The target is 6,7-dimethyl-8-ribityllumazine synthase from Legionella.

Target sequence: MRQYKNTEEKGIVESFPVAIVISLFNPSVAMPLLDGAIEHLRKRGFKEEHITVVETPGALDIPIFARMLAAENKYEAIIALGSIIHGETYHYTWVGPQVCKDCQDISRDFDIPVIFGVLTTEHASQAMEALGGRYGHKGVNCVDYAVAITNVRRQLASSQ

Starting minibinder: NEELYKAFDKYVEEGDIKGLKEALKRRLKEAEEEGEDDEVIEGLKRFLKFLDKLEAKLEEEENN

Structure prediction before any mutation:
């Protein structure tokens, strides 16, 4: 039996090129989401030249930029961040699922992890629980997920 | 916590950074006194640090 371990590492890791595509539609939520992700990347030992951030006006704009970044073939992971608060207009309840599907299609088509960190809530205060509250910090968690999945991919590639 | 949620709503809707900072500081002191999980305490400190950075950036923009 051959087993490739999904080991969660704490502390400093080998830096790799990573891209963040973030929607700033709800900046009061999006900005601390991004800040936590960048701060955590630095804490994990990522080099500044390995961190790319692309800001978009809305969540529906994320896939086109994620696809462009994936096509460059120079990033080991892409992290999609954003916040959709559909209680302001009911018409936005479909946006999250659509962006998630598009991100997964890009991940499959370009063979690159696309980590989906777009928050979908009815009210802004619900997002706080994912900004360091009860559910942790979504930006931080996405960075850790990118590290974990890259570790598994490297083990699989190196065992040949 | 109801007070913190109300402060967060005002921050989102009105940009009330100072109000949110005060609510977060009270919540952080309570969490430290109660000995809550390190993850909760770290999350509160992280948000306060972010808000300090945001205030500094906005003050710099006003001076330019």

All structures and binding outcomes here are computational predictions, not measurements.

## Round 1: E34A/K49Q/F50Y/L58D

On binder helix 3, Lys49 forms a salt bridge with target Glu39, and Phe50 rests against target Met31, Pro32 and Asp35. Binder Glu34 (helix 2) and Leu58 (helix 3) have no lasting contact with the target. The computed result for E34A/K49Q/F50Y/L58D is weaker binding, so the starting design remains the parent sequence.

Tyr50 keeps the same neighbours, but neutral Gln49 loses the salt bridge, and helix 1 gives up some contacts, including the hydrogen bond from Tyr11 to the backbone of target Ser28. The missing charge pair may contribute, though the four mutations cannot be separated.

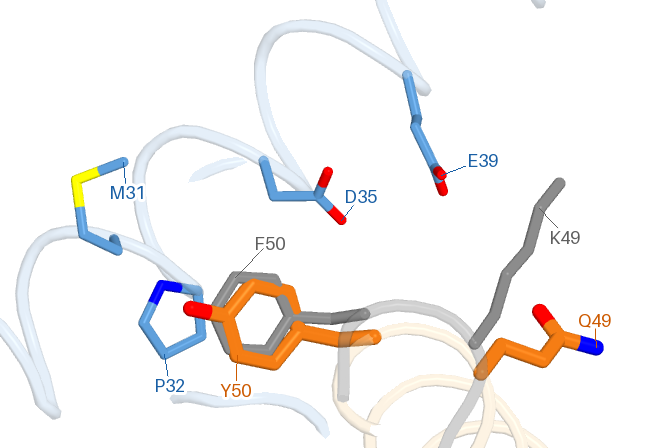
F50Y and K49Q beside target Met31, Pro32, Asp35 and Glu39, with old side chains in gray, new ones in orange and target residues in blue. The close-ups each come from a single predicted structure, whose polar contacts are dashed; only those that persist from model to model count as bonds in the text.

## Round 2: K49R

Binder Lys49, the partner of target Glu39, becomes arginine. The K49R variant is predicted to be a stronger binder than the parent sequence and is carried forward.

Arg49 keeps the salt bridge, and its broad guanidinium group may meet the carboxylate more readily than lysine's amine does. Elsewhere, binder Asp9 gains a hydrogen bond to target Ser125 and binder Arg46 reaches target Val140, while helix 1 loses some packing.

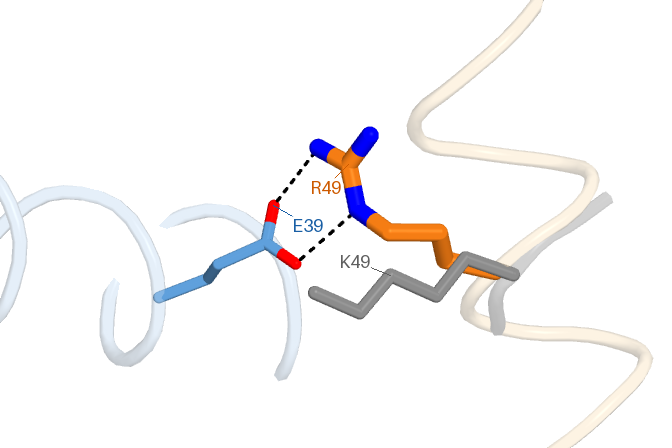
K49R beside target Glu39.

## Round 3: R46I

Arg46, on binder helix 3, pairs with target Glu39 and lies against target His137 and Val140. The modelled effect of R46I is to improve binding, and the variant becomes the parent sequence.

Ile46 retains only the His137 contact, and the binder's own Glu39 now touches target Gly136. Since binder Arg49 and Lys53 also pair with target Glu39, the lost bridge is probably dispensable, and a compact nonpolar side chain may fit this spot better.

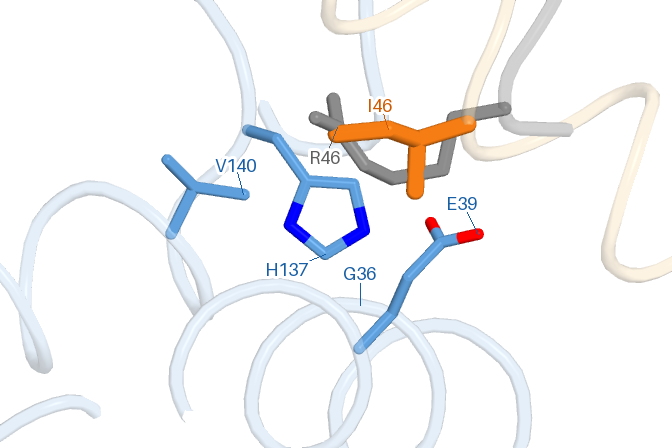
R46I with target Gly36, Glu39, His137 and Val140.

## Round 4: Y11W/E39R/K53R

Binder Tyr11, on helix 1, leans on target Ser28. On helix 3, binder Glu39 touches target Gly136 and hydrogen bonds to target Asn141, while Lys53 bridges to target Asp35 and Glu39. Computed binding for Y11W/E39R/K53R is about unaltered, and the parent sequence stays.

Trp11 and Arg53 keep the partners of the residues they replace, whereas Arg39 only grazes the target loop from Tyr135 to His137. The mutations may each be neutral, or their effects may cancel.

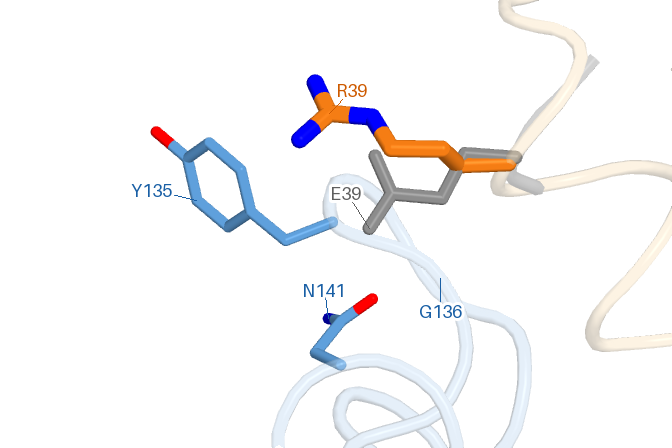
Binder mutation E39R near target Tyr135, Gly136 and Asn141.

## Round 5: G15K/E39R/F47L/K53R

E39R and K53R return, again replacing the partners of target Gly136 and Asn141 and of target Asp35 and Glu39. Binder Phe47, on helix 3, contacts target Pro32, Met128 and Leu131, while Gly15 sits in a binder loop without a steady partner. This variant is a stronger predicted binder than the parent sequence, and all four mutations are kept.

Leu47 lets go of Pro32 but still covers Met128 and Leu131, Arg39 lies against target Tyr135, and Arg53 pairs with Asp35. On helix 1, Tyr5 and Phe8 gain contacts with target Met128 and Leu131 respectively, and Tyr11 recovers its hydrogen bond to target Ser28. A smaller residue at 47 may let helix 1 settle onto this hydrophobic patch, but no mutation is isolated here.

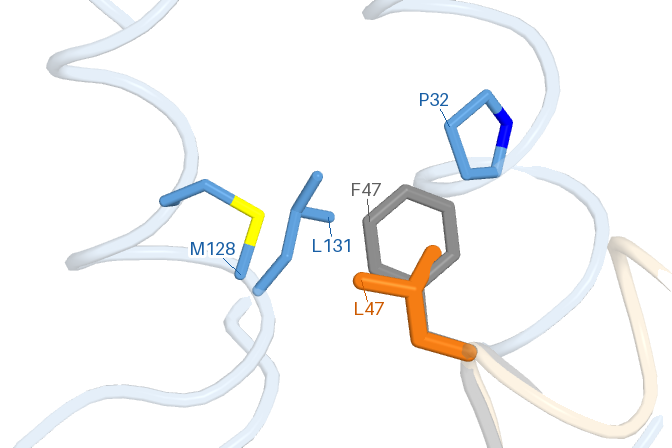
F47L with target Pro32, Met128 and Leu131.

## Round 6: D9Y/L24M/F50L

Binder Asp9, on helix 1, hydrogen bonds to target Ser125. Leu24, on helix 2, brushes target Met128, and Phe50 covers target Met31, Pro32 and Asp35. What D9Y/L24M/F50L does to predicted binding is reduce it sharply, and it is dropped.

The variant cannot be placed reliably on the target, so its contacts are unknown. Losing either the Asp9 hydrogen bonds or the flat Phe50 ring could contribute.

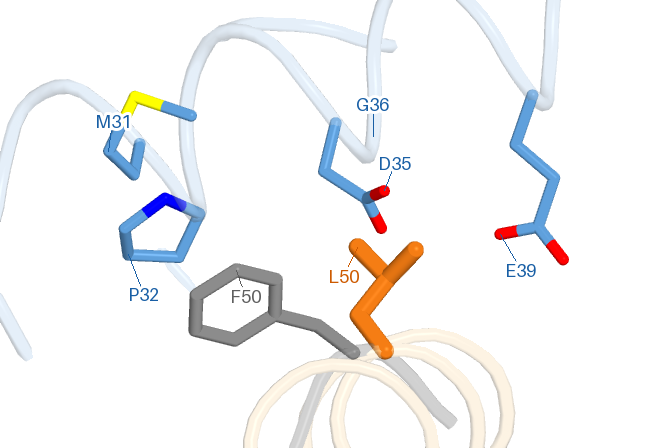
F50L, with the variant laid onto the parent sequence's pose, beside target Met31, Pro32, Asp35, Gly36 and Glu39.

## Round 7: D9E

Binder Asp9, which hydrogen bonds to the backbone and side chain of target Ser125, is lengthened by one carbon. For D9E, computed binding is essentially unchanged, and the parent sequence stays.

Glu9 makes only glancing contact with Ser125, which suggests that those hydrogen bonds add little.

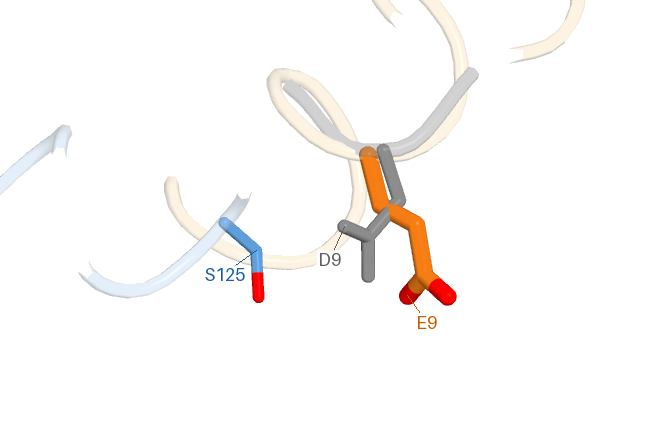
D9E beside target Ser125.

## Round 8: Y11F/K15I/R39D/E60A

Binder Tyr11 touches target Ser28 and hydrogen bonds to its backbone, and Arg39 rests on target Tyr135. Binder Lys15 and Glu60 (helix 3) have no steady partners. The variant is predicted to be a much weaker binder than the parent sequence and is set aside.

Phe11 still touches Ser28 but has no hydrogen bond donor. Asp39 hardly reaches the target, and binder Phe8 loses target Leu131. The missing donor and the charge reversal at 39 are both plausible causes.

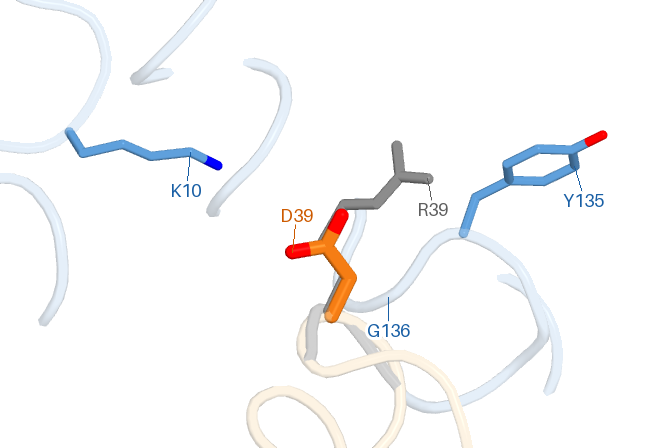
R39D near target Lys10, Tyr135 and Gly136.

## Round 9: V12L/E42D/F50Y/R53Q

Val12, on binder helix 1, sits against target Ser28 and Ala124. On helix 3, Glu42 skims target Lys43, Phe50 covers the patch around target Pro32, and Arg53 pairs with target Asp35. Together, the mutations greatly reduce modelled binding, and none is kept.

Tyr50 holds the same contacts, but Gln53 loses the salt bridge, Asp42 has no lasting partner, and both Leu12 and binder Tyr11 come away from Ser28. The loss may reflect loosening on both helices at once.

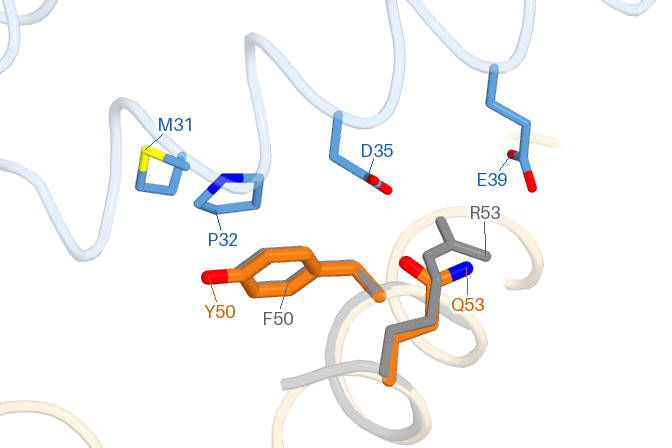
F50Y and R53Q with target Met31, Pro32, Asp35 and Glu39.

## Round 10: F8M

Phe8, on binder helix 1, nestles among target Val29, Ala124, Ser125, Met128 and Leu131. The calculation for F8M gives weaker binding, so Phe8 stays.

Met8 reaches only Ser125 and Met128, and binder Tyr11 loses its hydrogen bond to target Ser28. Methionine is hydrophobic too, but its thin, flexible chain probably fills the pocket less well than a ring.

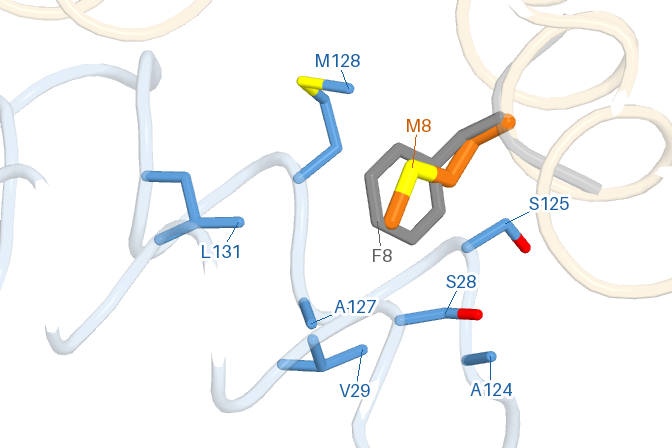
F8M among target Ser28, Val29, Ala124, Ser125, Met128 and Leu131.

## Round 11: F8L/Y11H/V40T/L44Y

Binder Phe8 occupies its pocket and Tyr11 holds target Ser28, while on helix 3, Val40 and Leu44 meet target loop residues Arg134 and Gly132 respectively. This variant is expected to be a far weaker binder than the parent sequence and is discarded.

No dependable bound structure emerges. The pocket and the loop contacts are altered together, so this round alone cannot assign the cause.

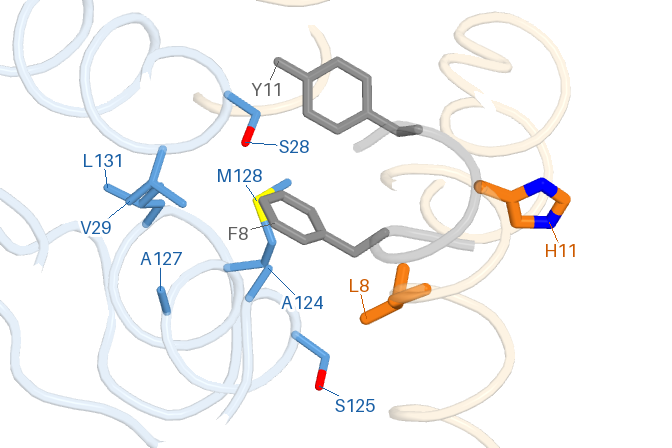
F8L and Y11H with target Ser28, Val29, Ala124, Met128 and Leu131.

## Round 12: F8L

Only binder Phe8 changes here, in the pocket lined by target Val29, Ala124, Met128 and Leu131. The predicted effect of F8L is to reduce binding severely, and the parent sequence stays.

Again the binder has no trustworthy placement, so F8L alone is enough for a loss like that in round 11. Short, branched leucine may match the shape of the pocket even less well than methionine, which can flex.

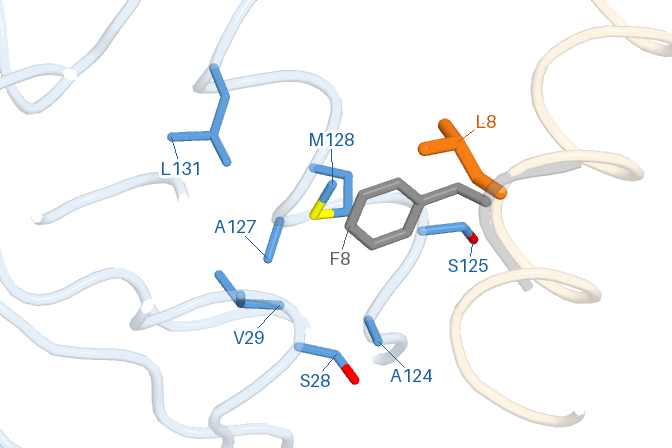
F8L among target Val29, Ala124, Ser125, Ala127, Met128 and Leu131.

## Round 13: I46Y

Binder Ile46, which touches target His137, becomes tyrosine. Computed binding for I46Y is much weaker, so Ile46 is retained.

Tyr46 hydrogen bonds to target Asp35 and the backbone of target Pro32 and Gly36, and presses against target Gly36, Glu39 and His137. These added contacts do not explain the result. Binder Tyr11 does lose its hydrogen bond to target Ser28, so the bulky ring may shift how the binder sits.

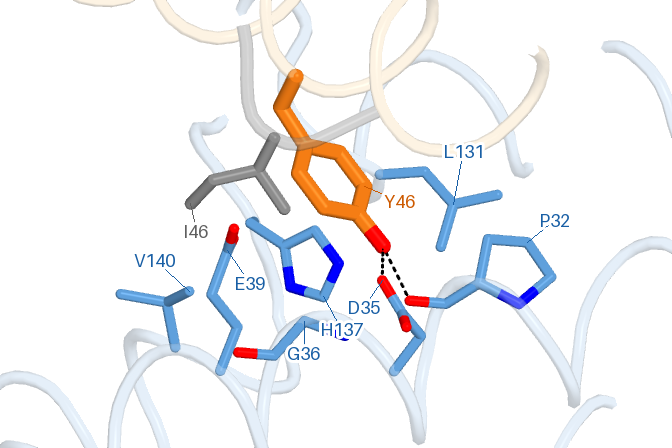
I46Y with target Pro32, Asp35, Gly36, Glu39 and His137.

## Round 14: K10R

Binder Lys10 lies on helix 1 without a regular target contact. The K10R variant is about the same as the parent sequence in predicted binding and is not adopted.

Arg10 finds no partner either, as might be expected of a swap that keeps the charge outside the interface.

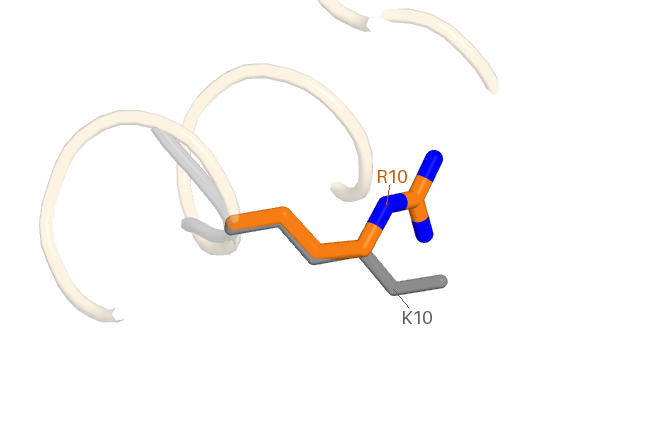
K10R on the binder, with no target residue close enough to be drawn.

## Round 15: F8W/V12F/L24F

Three binder residues grow larger: Phe8 in its pocket, Val12 against target Ser28 and Ala124, and Leu24 at the edge of target Met128. What this does to modelled binding is reduce it steeply, and the mutations are dropped.

The bound arrangement is too uncertain to read. Overcrowding around the pocket is a reasonable guess, though it cannot be pinned on Trp8 alone.

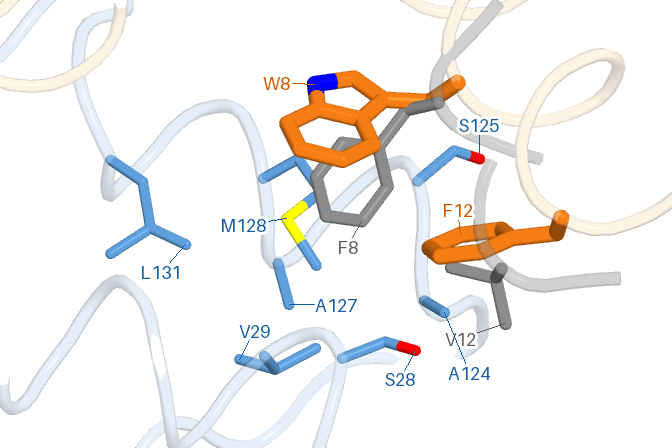
F8W and V12F with target Ser28, Val29, Ala124, Met128 and Leu131.

## Round 16: V12I/V40Q/R49Y/R53N

Binder Val12 contacts target Ser28 and Ala124, and Val40 contacts target Arg134. Binder Arg49 and Arg53 pair with target Glu39 and Asp35 respectively. The computed result is far weaker binding, and the parent sequence stands.

The variant has no reliable position on the target. Removing both positive charges opposite the acidic pair is a likely contributor, although the valine replacements may matter too.

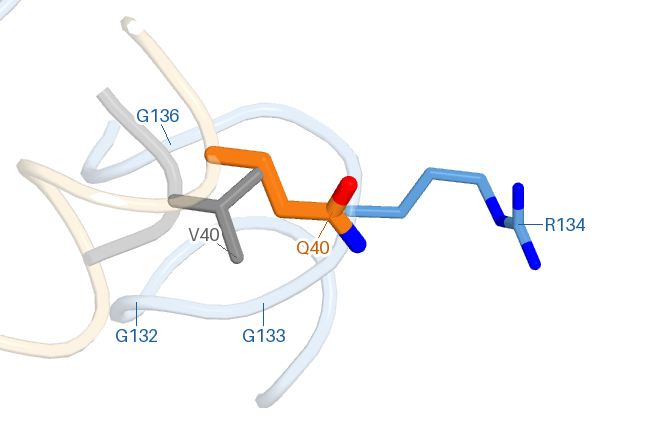
V40Q beside target Gly132, Gly133, Arg134 and Gly136.

## Round 17: D9E/Y11W/G43S

Binder Asp9 and Tyr11 hydrogen bond to target Ser125 and Ser28 respectively. Gly43, on helix 3, only just reaches target Leu131, Gly132 and His137. The D9E/Y11W/G43S variant is predicted to be a stronger binder than the parent sequence, and all three mutations are kept.

Trp11 preserves the hydrogen bond to the Ser28 backbone, for which its indole NH is a suitable donor. Ser43 fits against target Gly136 and His137. Glu9 has no steady partner, and binder Leu44 and Ile46 lose their contacts with the target loop. D9E alone is neutral in round 7, so the gain probably comes from Ser43 filling a small gap, from Trp11, or from both.

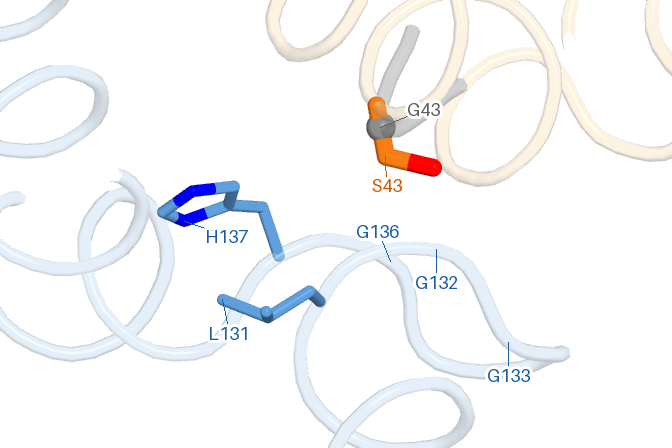
G43S with target Leu131, Gly132, Gly133, Gly136 and His137.

## The resulting design

The best design overall is the round 17 variant, which carries D9E/Y11W/G15K/E39R/G43S/R46I/F47L/K49R/K53R. Its predicted binding is far better than that of the starting design, and its interface is modelled with confidence. In this complex, binder Lys15 also hydrogen bonds to target Ser28, and binder Glu42 forms a salt bridge with target Lys43.

Final sequence: NEELYKAFEKWVEEKDIKGLKEALKRRLKEAEEEGEDDRVIESLKILLRFLDRLEAKLEEEENN

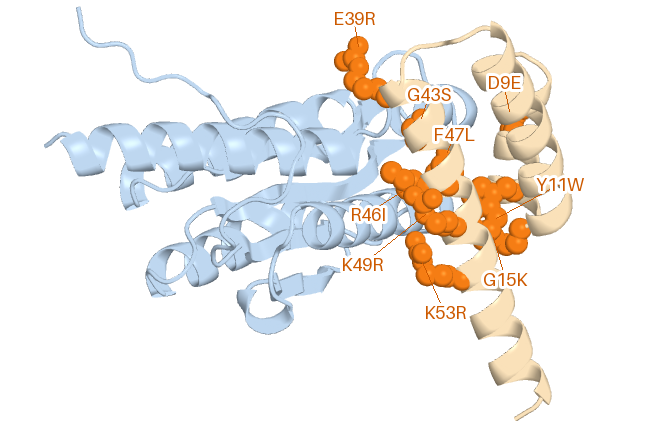
The whole final complex, with the target in pale blue, the binder in pale orange and side chains that differ from the start as orange spheres.

## What this target wants

On binder helix 1, the predictions favor phenylalanine at 8, in the pocket formed by target Val29, Ala124, Met128 and Leu131. Binder Leu4, Tyr5, Val12 and, from helix 3, Leu47 complete the packing around it. Position 11 appears to suit an aromatic residue that can donate a hydrogen bond to the backbone of target Ser28, while positions 9 and 10 tolerate swaps of like charge.

On helix 3, the predictions favor positive charges at 49 and 53 opposite target Glu39 and Asp35, with arginine preferred at 49, and a compact residue such as isoleucine at 46. The best design also keeps Phe50 over target Pro32 and sets Val40 and Ser43 against the target loop, though these positions vary only in combinations.

The predictions argue most directly against leucine or methionine at 8 and tyrosine at 46, despite that tyrosine's extra contacts. Less directly, they argue against crowding the Phe8 pocket with larger rings, removing the donor at 11, or neutralizing 49 and 53.